# Designing a minibinder for a Ligilactobacillus pseudouridine synthase

The target is a pseudouridine synthase from Ligilactobacillus, an enzyme that converts uridine in RNA to pseudouridine. The site is a surface of helices and loops that mixes charged and nonpolar side chains.

Target sequence: MYMRLDKFLSQTGKFTRAEAKKVIKAKRVRLNDEVVKDGKIKINEESDKIFLDGELLALNNKEVYYMLNKPAGVVSATRDDKDKTVIDLINFPGRKEDLFPVGRLDKETTGLLIITNDGKFAHDIISPKKHVSKTYEAVVTGKISEKEVKIFSQGMELSNGDKLQPAQLDIISYSEKDDTSKVRVIIHEGKYHQVRRMFGAVSQRVLELDRVKIGLLELDDTLERGEYRELTEEELNLIK

Starting binder, 69 residues: MTLEEAEEKIEALTSEQFEDLEDRAQDIADELGIEGPVKGVMQILELLNKLEEFEIDENGKLITAEEMQ

Folding the sequences together gives this model.
Amino acid sequence: MYMRLDKFLSQTGKFTRAEAKKVIKAKRVRLNDEVVKDGKIKINEESDKIFLDGELLALNNKEVYYMLNKPAGVVSATRDDKDKTVIDLINFPGRKEDLFPVGRLDKETTGLLIITNDGKFAHDIISPKKHVSKTYEAVVTGKISEKEVKIFSQGMELSNGDKLQPAQLDIISYSEKDDTSKVRVIIHEGKYHQVRRMFGAVSQRVLELDRVKIGLLELDDTLERGEYRELTEEELNLIK
Amino acid sequence: MTLEEAEEKIEALTSEQFEDLEDRAQDIADELGIEGPVKGVMQILELLNKLEEFEIDENGKLITAEEMQ
């Protein structure tokens, strides 16, 4: 496995990436038997030996993968000047600034969100080439019927010209008292506000939206809103 | 280019192209004195939002305003 030298130094837990670059430029780092000055060189983390001031360094980073049951009112961002972020909910023993959400859920959308410090993992999961499914449960205005199921299954064109892939719509229940429907929606893409816009196109409004599944990964039903835990190895294998 | 255009391009990159972009974005942040890591699509977009002008080509190469002249 190859990585940049400056990235390796930052993953020892002693330096930021910027600090690592300065340490390398100060000629304090040896790659095997040679002093190196360029942090951009690639090293083989399995076979190369990296020394700082003569002392052998080892990786001291742990990739983490949290399952968060995202509460409403919290933004899917690393930082935000006005609103609490999903990162603010995590009590992480390492460098909290290394954490970020995998994809986004709208501020008022709840449910399954992965939090990680692994950029490649996050990118690979959200890549449109994978067409990873997302399953939502929603409460919407009105009575949803087989008419809407058929419309969703055929692929929709939204008002801005976005042409959607076929989606699955399951009707869970209808509340005559509230004139609302509970539904499940499975989509294979992640366009901006997609589920909300889909119901808007059939003249209904989403009142509650909860992501319950990403691909084969299901939200743990024992997690309350705002709670999180690490993914198990089995769960990681479901979304890799 | 716009942040929306950038997000779509970044998400479509190969894993190798993405890792190179991530490293380049971190280099730019460090050169500009912007604190913190630049990891993942979200943090790359946060960095790009701080740039005056940028482009990302089809191979994921980030081109800054200085490089465009």
């Amino acid at each position: 496995m190859y990585m940049r030298l400056d990235k390796f130094l930052s993953q020892t837990g002693k330096f930021t990436r910027a600090e690592a670059k300065k340490v390398i430029k100060a000629k304090r780092v040896r790659l095997n038997d040679e002093v190196v000055k360029d942090g951009k060189i690639k090293i083989n983390e399995e076979s190369d030996k990296i020394f700082l001031d003569g002392e052998l360094l080892a990786l001291n980073n742990k990739e983490v993968y949290y399952m968060l049951n995202k509460p409403a009112g919290v933004v899917s961002a690393t930082r935000d000047d006005k609103d609490k972020t999903v990162i603010d909910l995590i009590n992480f023993p390492g460098r909290k600034e290394d954490l970020f959400p995998v994809g986004r859920l709208d501020k008022e959308t709840t449910g399954l969100l992965i939090i990680t410090n692994d950029g490649k993992f996050a990118h690979d999961i959200i890549s449109p080439k994978k067409h990873v499914s997302k399953t939502y449960e929603a409460v919407v205005t009105g009575k949803i019927s087989e008419k809407e199921v058929k419309i969703f299954s055929q692929g929709m064109e939204l008002s801005n010209g976005d042409k959607l892939q076929p989606a699955q719509l399951d009707i869970i229940s209808y509340s005559e008292k509230d004139d609302t429907s509970k539904v499940r929606v499975i989509i294979h893409e992640g366009k901006y506000h997609q589920v909300r816009r889909m119901f808007g196109a059939v003249s209904q409004r989403v009142l509650e939206l909860d992501r319950v599944k990403i691909g084969l990964l299901e939200l743990d039903d024992t997690l309350e809103r705002g709670e999180y835990r690490e993914l198990t190895e089995e769960e990681l294998n479901l979304i890799k | 280019m716009t942040l929306e255009e950038a997000e779509e391009k970044i998400e479509a990159l190969t894993s190798e192209q993405f890792e190179d972009l991530e490293d380049r974005a971190q280099d730019i942040a460090d050169e500009l004195g912007i604190e913190g890591p630049v990891k993942g699509v979200m943090q790359i977009l946060e960095l790009l939002n701080k740039l005056e002008e940028f482009e990302i080509d089809e191979n994921g190469k980030l081109i800054t305003a200085e490089e465009m002249q």

All structures and changes in binding here come from computational prediction, with nothing measured in the lab. Each candidate is compared with the reference, the best design so far.

## Met42Pro

Binder Met42, in helix 3, rests against target Pro101 and Arg104. What does proline here do to predicted affinity?

It raises it, and this candidate becomes the reference. Pro42 lies against target Phe100, and binder Lys39 gains packing with target Asp98. A compact, rigid ring probably suits this spot near the start of the helix.

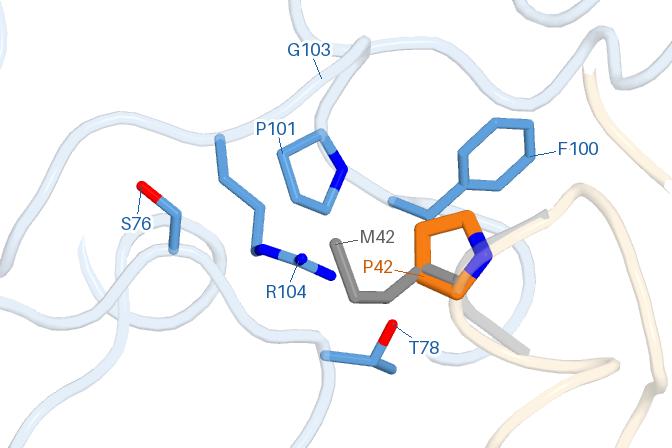
Met42Pro, with the old side chain gray, the new one orange, and target residues including Phe100, Pro101 and Arg104 blue. These views use one predicted model apiece and draw its polar contacts as dashes; some don't hold up in repeat predictions, and the text doesn't count them.

## Ala12Asn

Binder Ala12, in helix 1, makes a backbone hydrogen bond to target Lys129. With asparagine here, would the binder be expected to hold more firmly?

No, about as firmly as before, so alanine stays. Asn12 keeps the bond and touches target Pro128, while binder Glu11 shifts from target Ile126 to Pro128, perhaps an even trade.

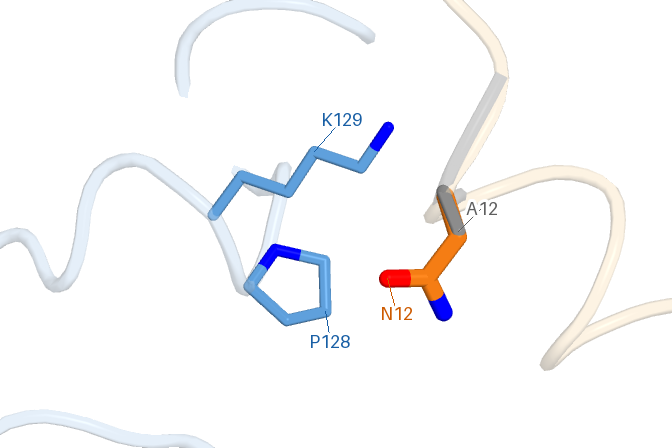
Ala12Asn beside target Pro128 and Lys129.

## Gln26Glu

Binder Gln26, in helix 2, leans on target Arg17. How does predicted affinity change with glutamate?

It holds steady, and the reference stands. Glu26 still touches Arg17 but forms no salt bridge, which may be why the added charge brings nothing.

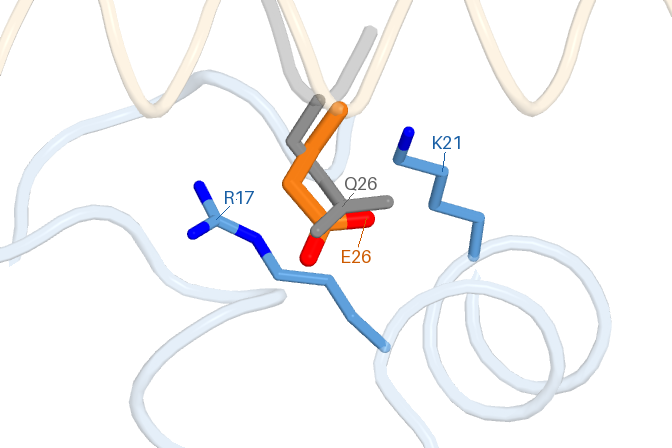
Gln26Glu near target Arg17 and Lys21.

## Glu22Met

Binder Glu22, in helix 2, only grazes target Lys7 and Gly119. Does methionine enhance modelled binding?

No, it is essentially unaltered, and glutamate stays. Met22 merely brushes Gly119, so the position seems peripheral.

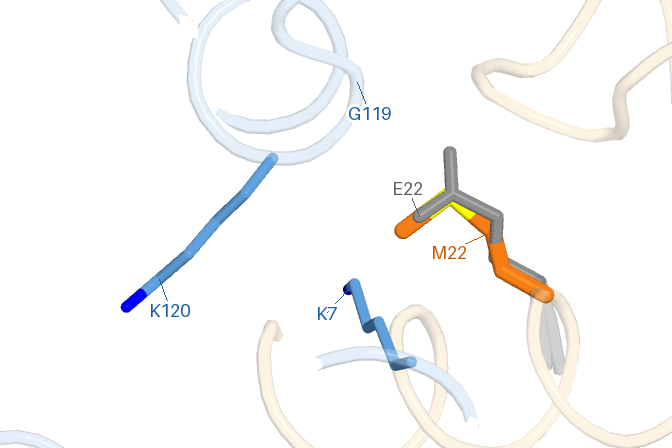
Glu22Met with target Lys7, Gly119 and Lys120.

## Glu7Asp

Binder Glu7, in helix 1, forms a salt bridge with target Arg104. What does aspartate do to predicted affinity?

It lowers it, so Glu7 remains. Asp7 hardly reaches Arg104, and the bridge is gone. The charge is the same, but a side chain one carbon shorter apparently cannot span the gap.

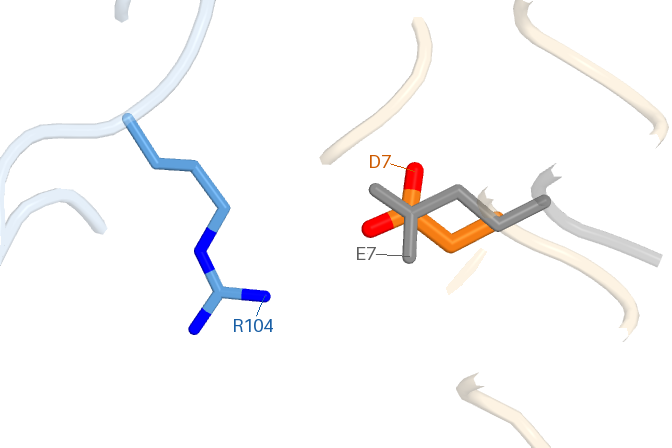
Glu7Asp opposite target Arg104.

## Glu46Gln

Binder Glu46, in helix 3, skims target Thr78 and Arg79. Would glutamine give a firmer predicted hold?

No, a looser one, and glutamate is kept. Gln46 has only faint contact with Arg79. The contacts explain little, though a longer-range attraction to that arginine may be lost.

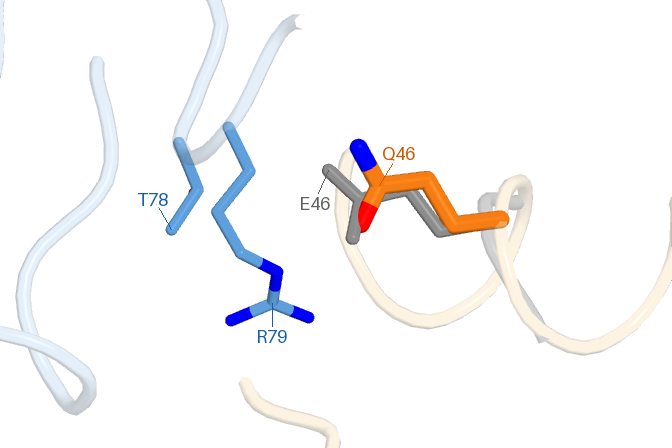
Glu46Gln near target Thr78 and Arg79.

## Lys39Met

Binder Lys39, in a loop, forms a salt bridge with target Asp98, lies against Asp98 and Phe100, and sits near the similarly charged Arg95. How does predicted affinity respond to methionine?

It falls, and the reference is unchanged. Met39 touches target Asp98, Phe100 and Asn117, but nonpolar packing seems a poor replacement for a polar interaction here.

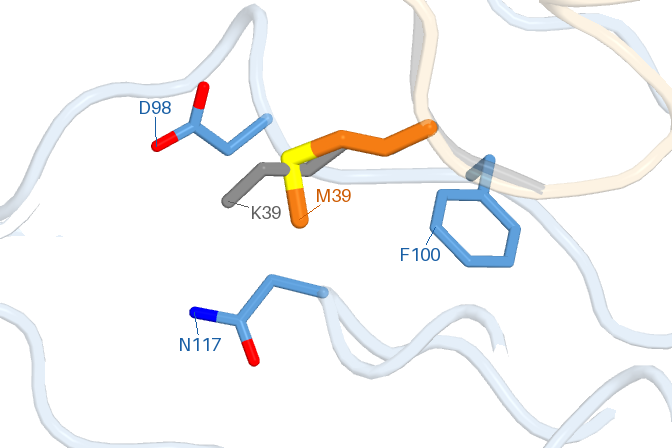
Lys39Met among target Asp98, Phe100 and Asn117.

## Glu19Arg

Binder Glu19, in helix 2, rests against target Lys120. Does arginine enhance computed binding?

No, it reduces it sharply, so Glu19 stays. The binder can no longer be placed reliably, leaving no new contacts to interpret. Repulsion between arginine and Lys120, or the added bulk, could be responsible.

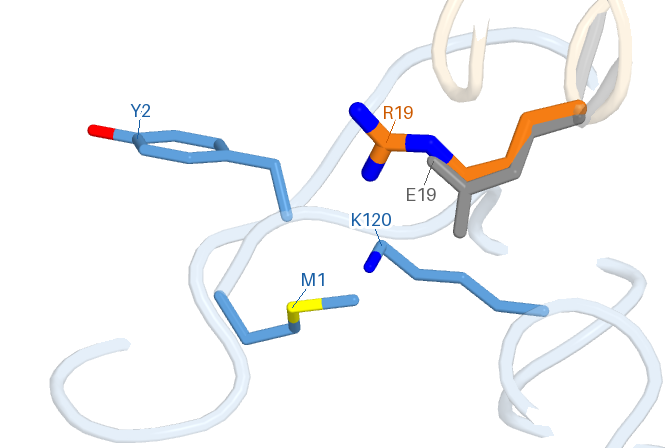
Glu19Arg with target Met1, Tyr2 and Lys120.

## Gln26Lys, Gln43His and Glu53Asp

Binder Gln26 touches target Arg17, binder Gln43 in helix 3 hydrogen-bonds to the backbone of target Glu97 and Leu99, and binder Glu53, in a loop, has no lasting target contact. What do lysine, histidine and aspartate, respectively, do together to predicted affinity?

They raise it, and all three enter the reference. Lys26 still touches Arg17, and Asp53 finds no steady partner. His43 keeps the Glu97 bond and nestles against target Thr78, Asp98 and Phe100. Binder Glu46 gains a hydrogen bond to Thr78, while binder Lys39 leaves Phe100. The histidine ring is a plausible contributor, but this candidate cannot separate the substitutions.

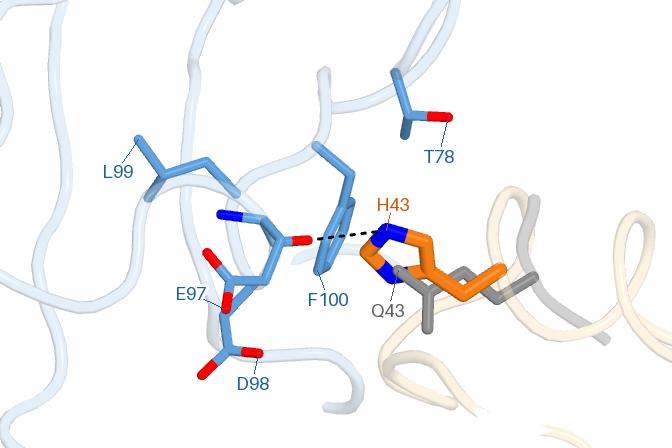
Gln43His with target Thr78, Glu97, Asp98, Leu99 and Phe100.

## Lys39Asn

Binder Lys39 now meets only target Asp98, through packing and a salt bridge. Would asparagine be expected to hold the target more firmly?

Yes, and it joins the reference. Asn39 hydrogen-bonds to the backbone of target Asp98 and Asn117. Taken with the methionine result, this suggests that the position needs polar bonding more than positive charge.

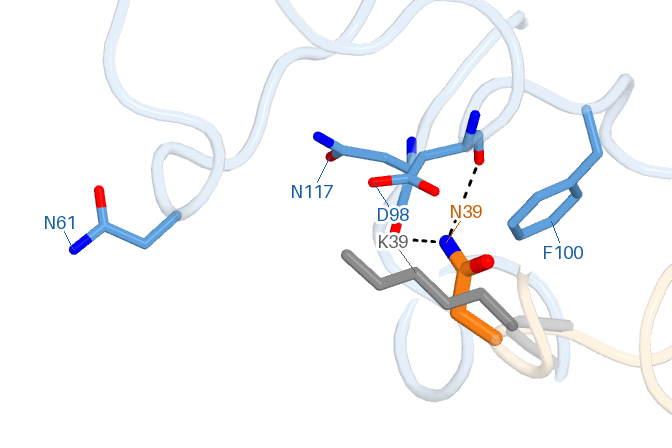
Lys39Asn with target Asn61, Asp98, Phe100 and Asn117.

## Ile10Phe

Binder Ile10, in helix 1, makes a backbone hydrogen bond to target His123. How does predicted affinity change with phenylalanine?

It falls, and isoleucine stays. Phe10 keeps the bond, but binder Glu11 loses its backbone bonds to target His123 and Ser127 and its contact with Ile126. The larger ring probably displaces this stretch of the binder.

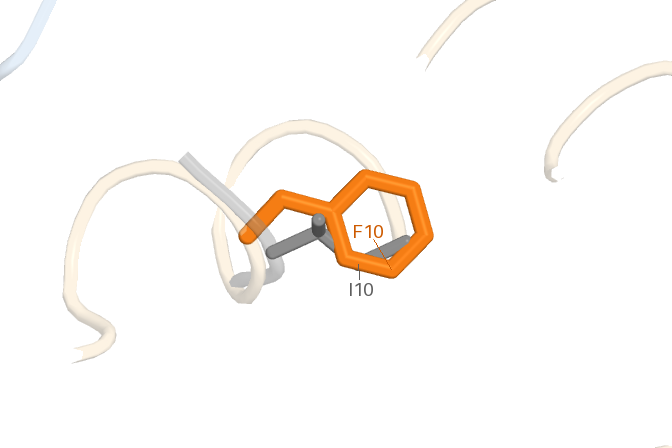
Ile10Phe, with the old binder laid onto the new pose.

## Ala12Asn in the current reference

Binder Ala12 still bonds through its backbone to target Lys129. Does asparagine enhance modelled binding in this changed setting?

No, it is again about the same, and alanine remains. Asn12 adds contact with target Pro128 while binder Glu11 loses its backbone bond to target His123, changes that may cancel.

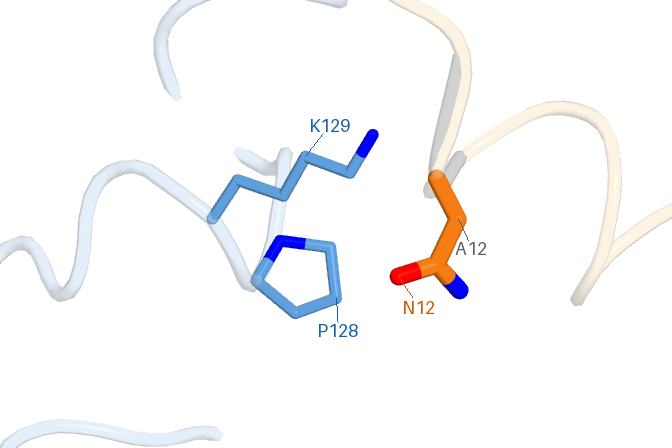
Ala12Asn by target Pro128 and Lys129, with the old binder laid onto the new pose.

## Lys61Thr

Binder Lys61, in strand 2, has no persistent target contact. What does threonine do to predicted affinity?

Nothing meaningful, so lysine stays. Thr61 likewise lacks a partner, presumably because it lies outside the interface.

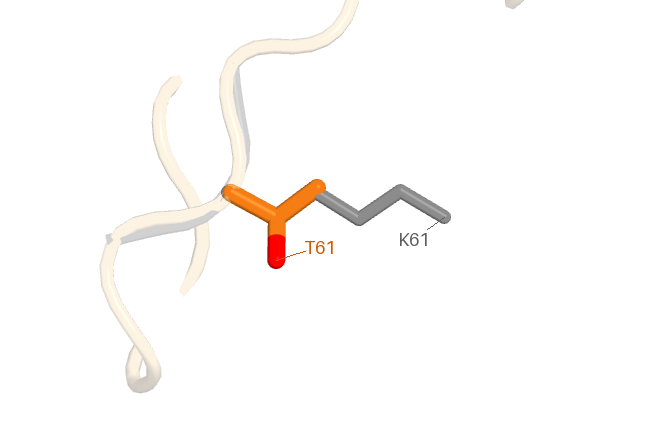
Lys61Thr, with the old binder superimposed on the new pose.

## Met68Leu

Binder Met68, in the terminal loop, does not steadily engage the target. Would leucine make the predicted hold firmer?

No, it is about as firm, and methionine is kept. Leu68 makes no lasting contact either, which likely explains the indifference.

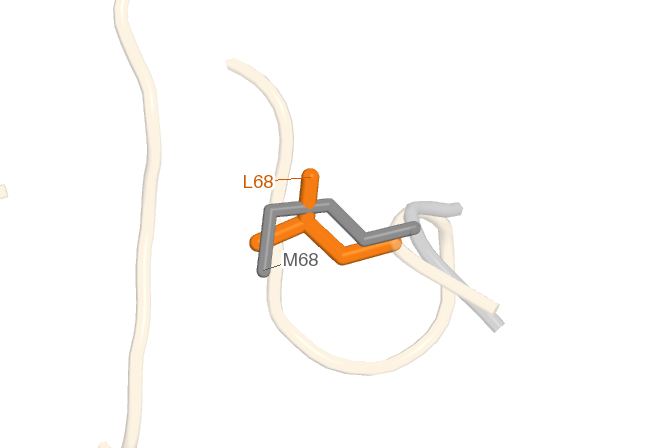
Met68Leu, with the old binder overlaid on the new pose.

## Glu19Tyr

Binder Glu19 still lies against target Lys120. How does predicted affinity change with tyrosine?

It falls steeply, and the reference stands. Tyr19 touches Lys120, but binder Leu13 loses its backbone bond to target His123. Since neutral tyrosine and positive arginine both fare badly, repulsion alone cannot be the explanation. Lost negative charge or added bulk would fit both.

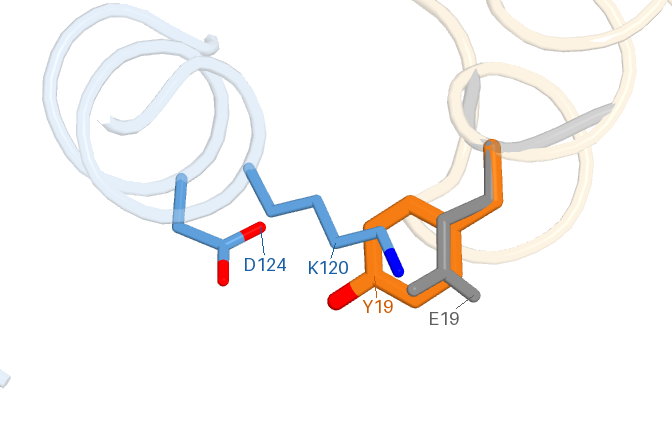
Glu19Tyr near target Lys120 and Asp124, with the old binder laid onto the new pose.

## Leu13His

Binder Leu13, in the loop after helix 1, makes a backbone hydrogen bond to target His123. Does histidine enhance computed binding?

No, it reduces it, so leucine stays. His13 keeps the same bond, and the contacts do not explain the drop.

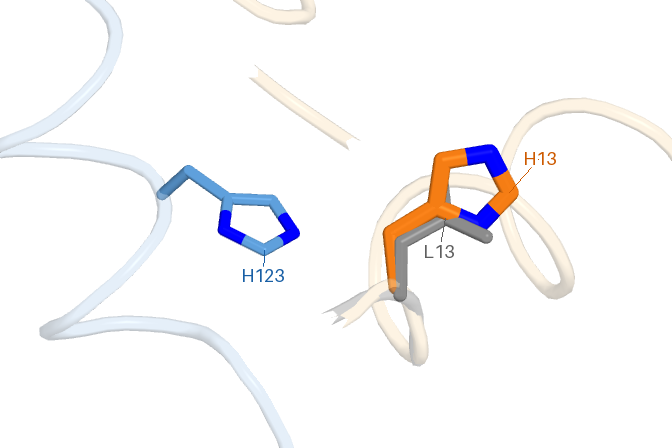
Leu13His beside target His123, with the old binder overlaid on the new pose.

## His43Lys

Binder His43 sits against target Thr78, Asp98 and Phe100 and bonds to the Glu97 backbone. What does lysine do to predicted affinity?

It lowers it, and histidine remains. Lys43 retains Thr78 and the Glu97 bond but loses Asp98 and Phe100. A flexible chain seems to fill this space less well than a flat ring.

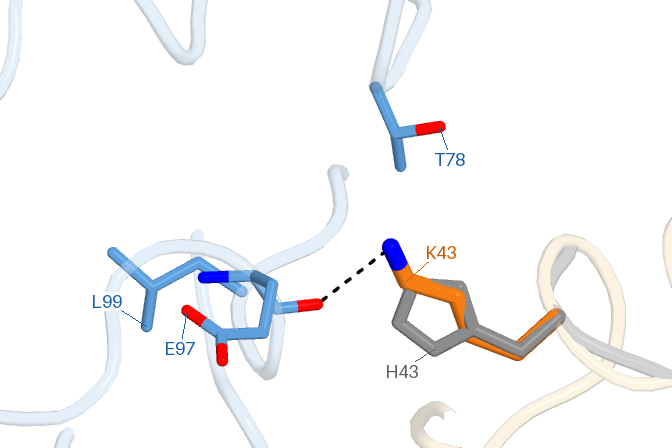
His43Lys with target Thr78, Glu97 and Leu99, the old binder laid onto the new pose.

## His43Gln

Binder His43, with those same contacts, can also revert to the starting glutamine. Would the binder then be expected to hold more firmly?

No, far less firmly, so histidine is kept. Gln43 bonds to the backbone of target Glu97 and Asp98 and touches Phe100, but loses Thr78. Binder Asn39 also loses its bonds to target Asp98 and Asn117. This substitution isolates the value of histidine in the current reference, and suggests that its ring helps seat Asn39.

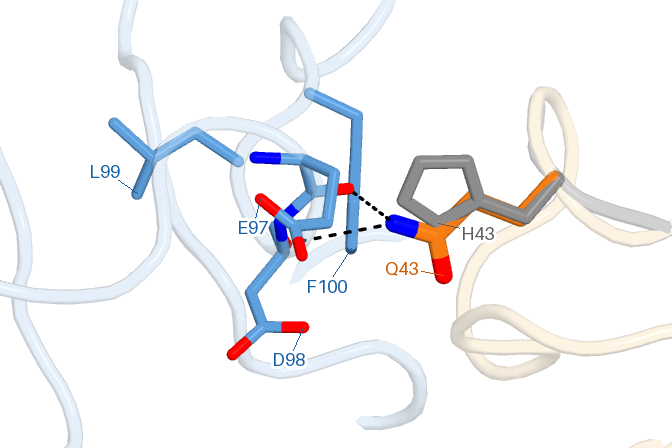
His43Gln with target Glu97, Asp98, Leu99 and Phe100, the old binder laid onto the new pose.

## The resulting design

The best design carries Gln26Lys, Lys39Asn, Met42Pro, Gln43His and Glu53Asp. Its predicted binding is far better than that of the starting binder, and its interface is modelled with confidence.

Final sequence: MTLEEAEEKIEALTSEQFEDLEDRAKDIADELGIEGPVNGVPHILELLNKLEDFEIDENGKLITAEEMQ

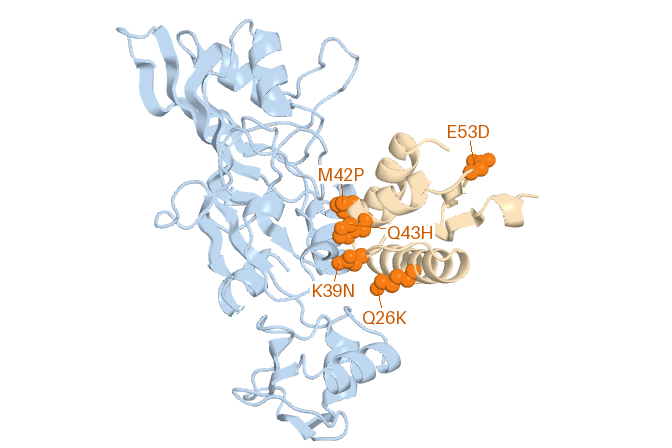
The whole final complex, with the target pale blue, the binder pale orange, and side chains that differ from the start as orange spheres.

## What this target wants from a binder

The predictions favor a binder that engages two patches. Around target Thr78, Glu97 to Phe100, and Asn117, they favor a short hydrogen-bonding amide at binder position 39, a compact proline at 42, and a histidine at 43 that both packs and bonds to backbone.

Along target Gly119 to Lys129, they favor preserving the backbone hydrogen bonds of binder residues 10 to 13, with aliphatic side chains at 10 and 13. Binder Ser15 and Phe18 also contact this patch, though neither is varied.

Glutamate is favored at binder positions 7, 19 and 46, near target Arg104, Lys120 and Thr78 respectively. The substitutions tried singly at binder positions 12, 22, 26, 61 and 68 make little difference. The predictions argue against shortening Glu7, neutralizing Glu46, aromatic rings at 10 or 13, methionine at 39 and lysine at 43, and most strongly against arginine or tyrosine at 19 and a return to glutamine at 43.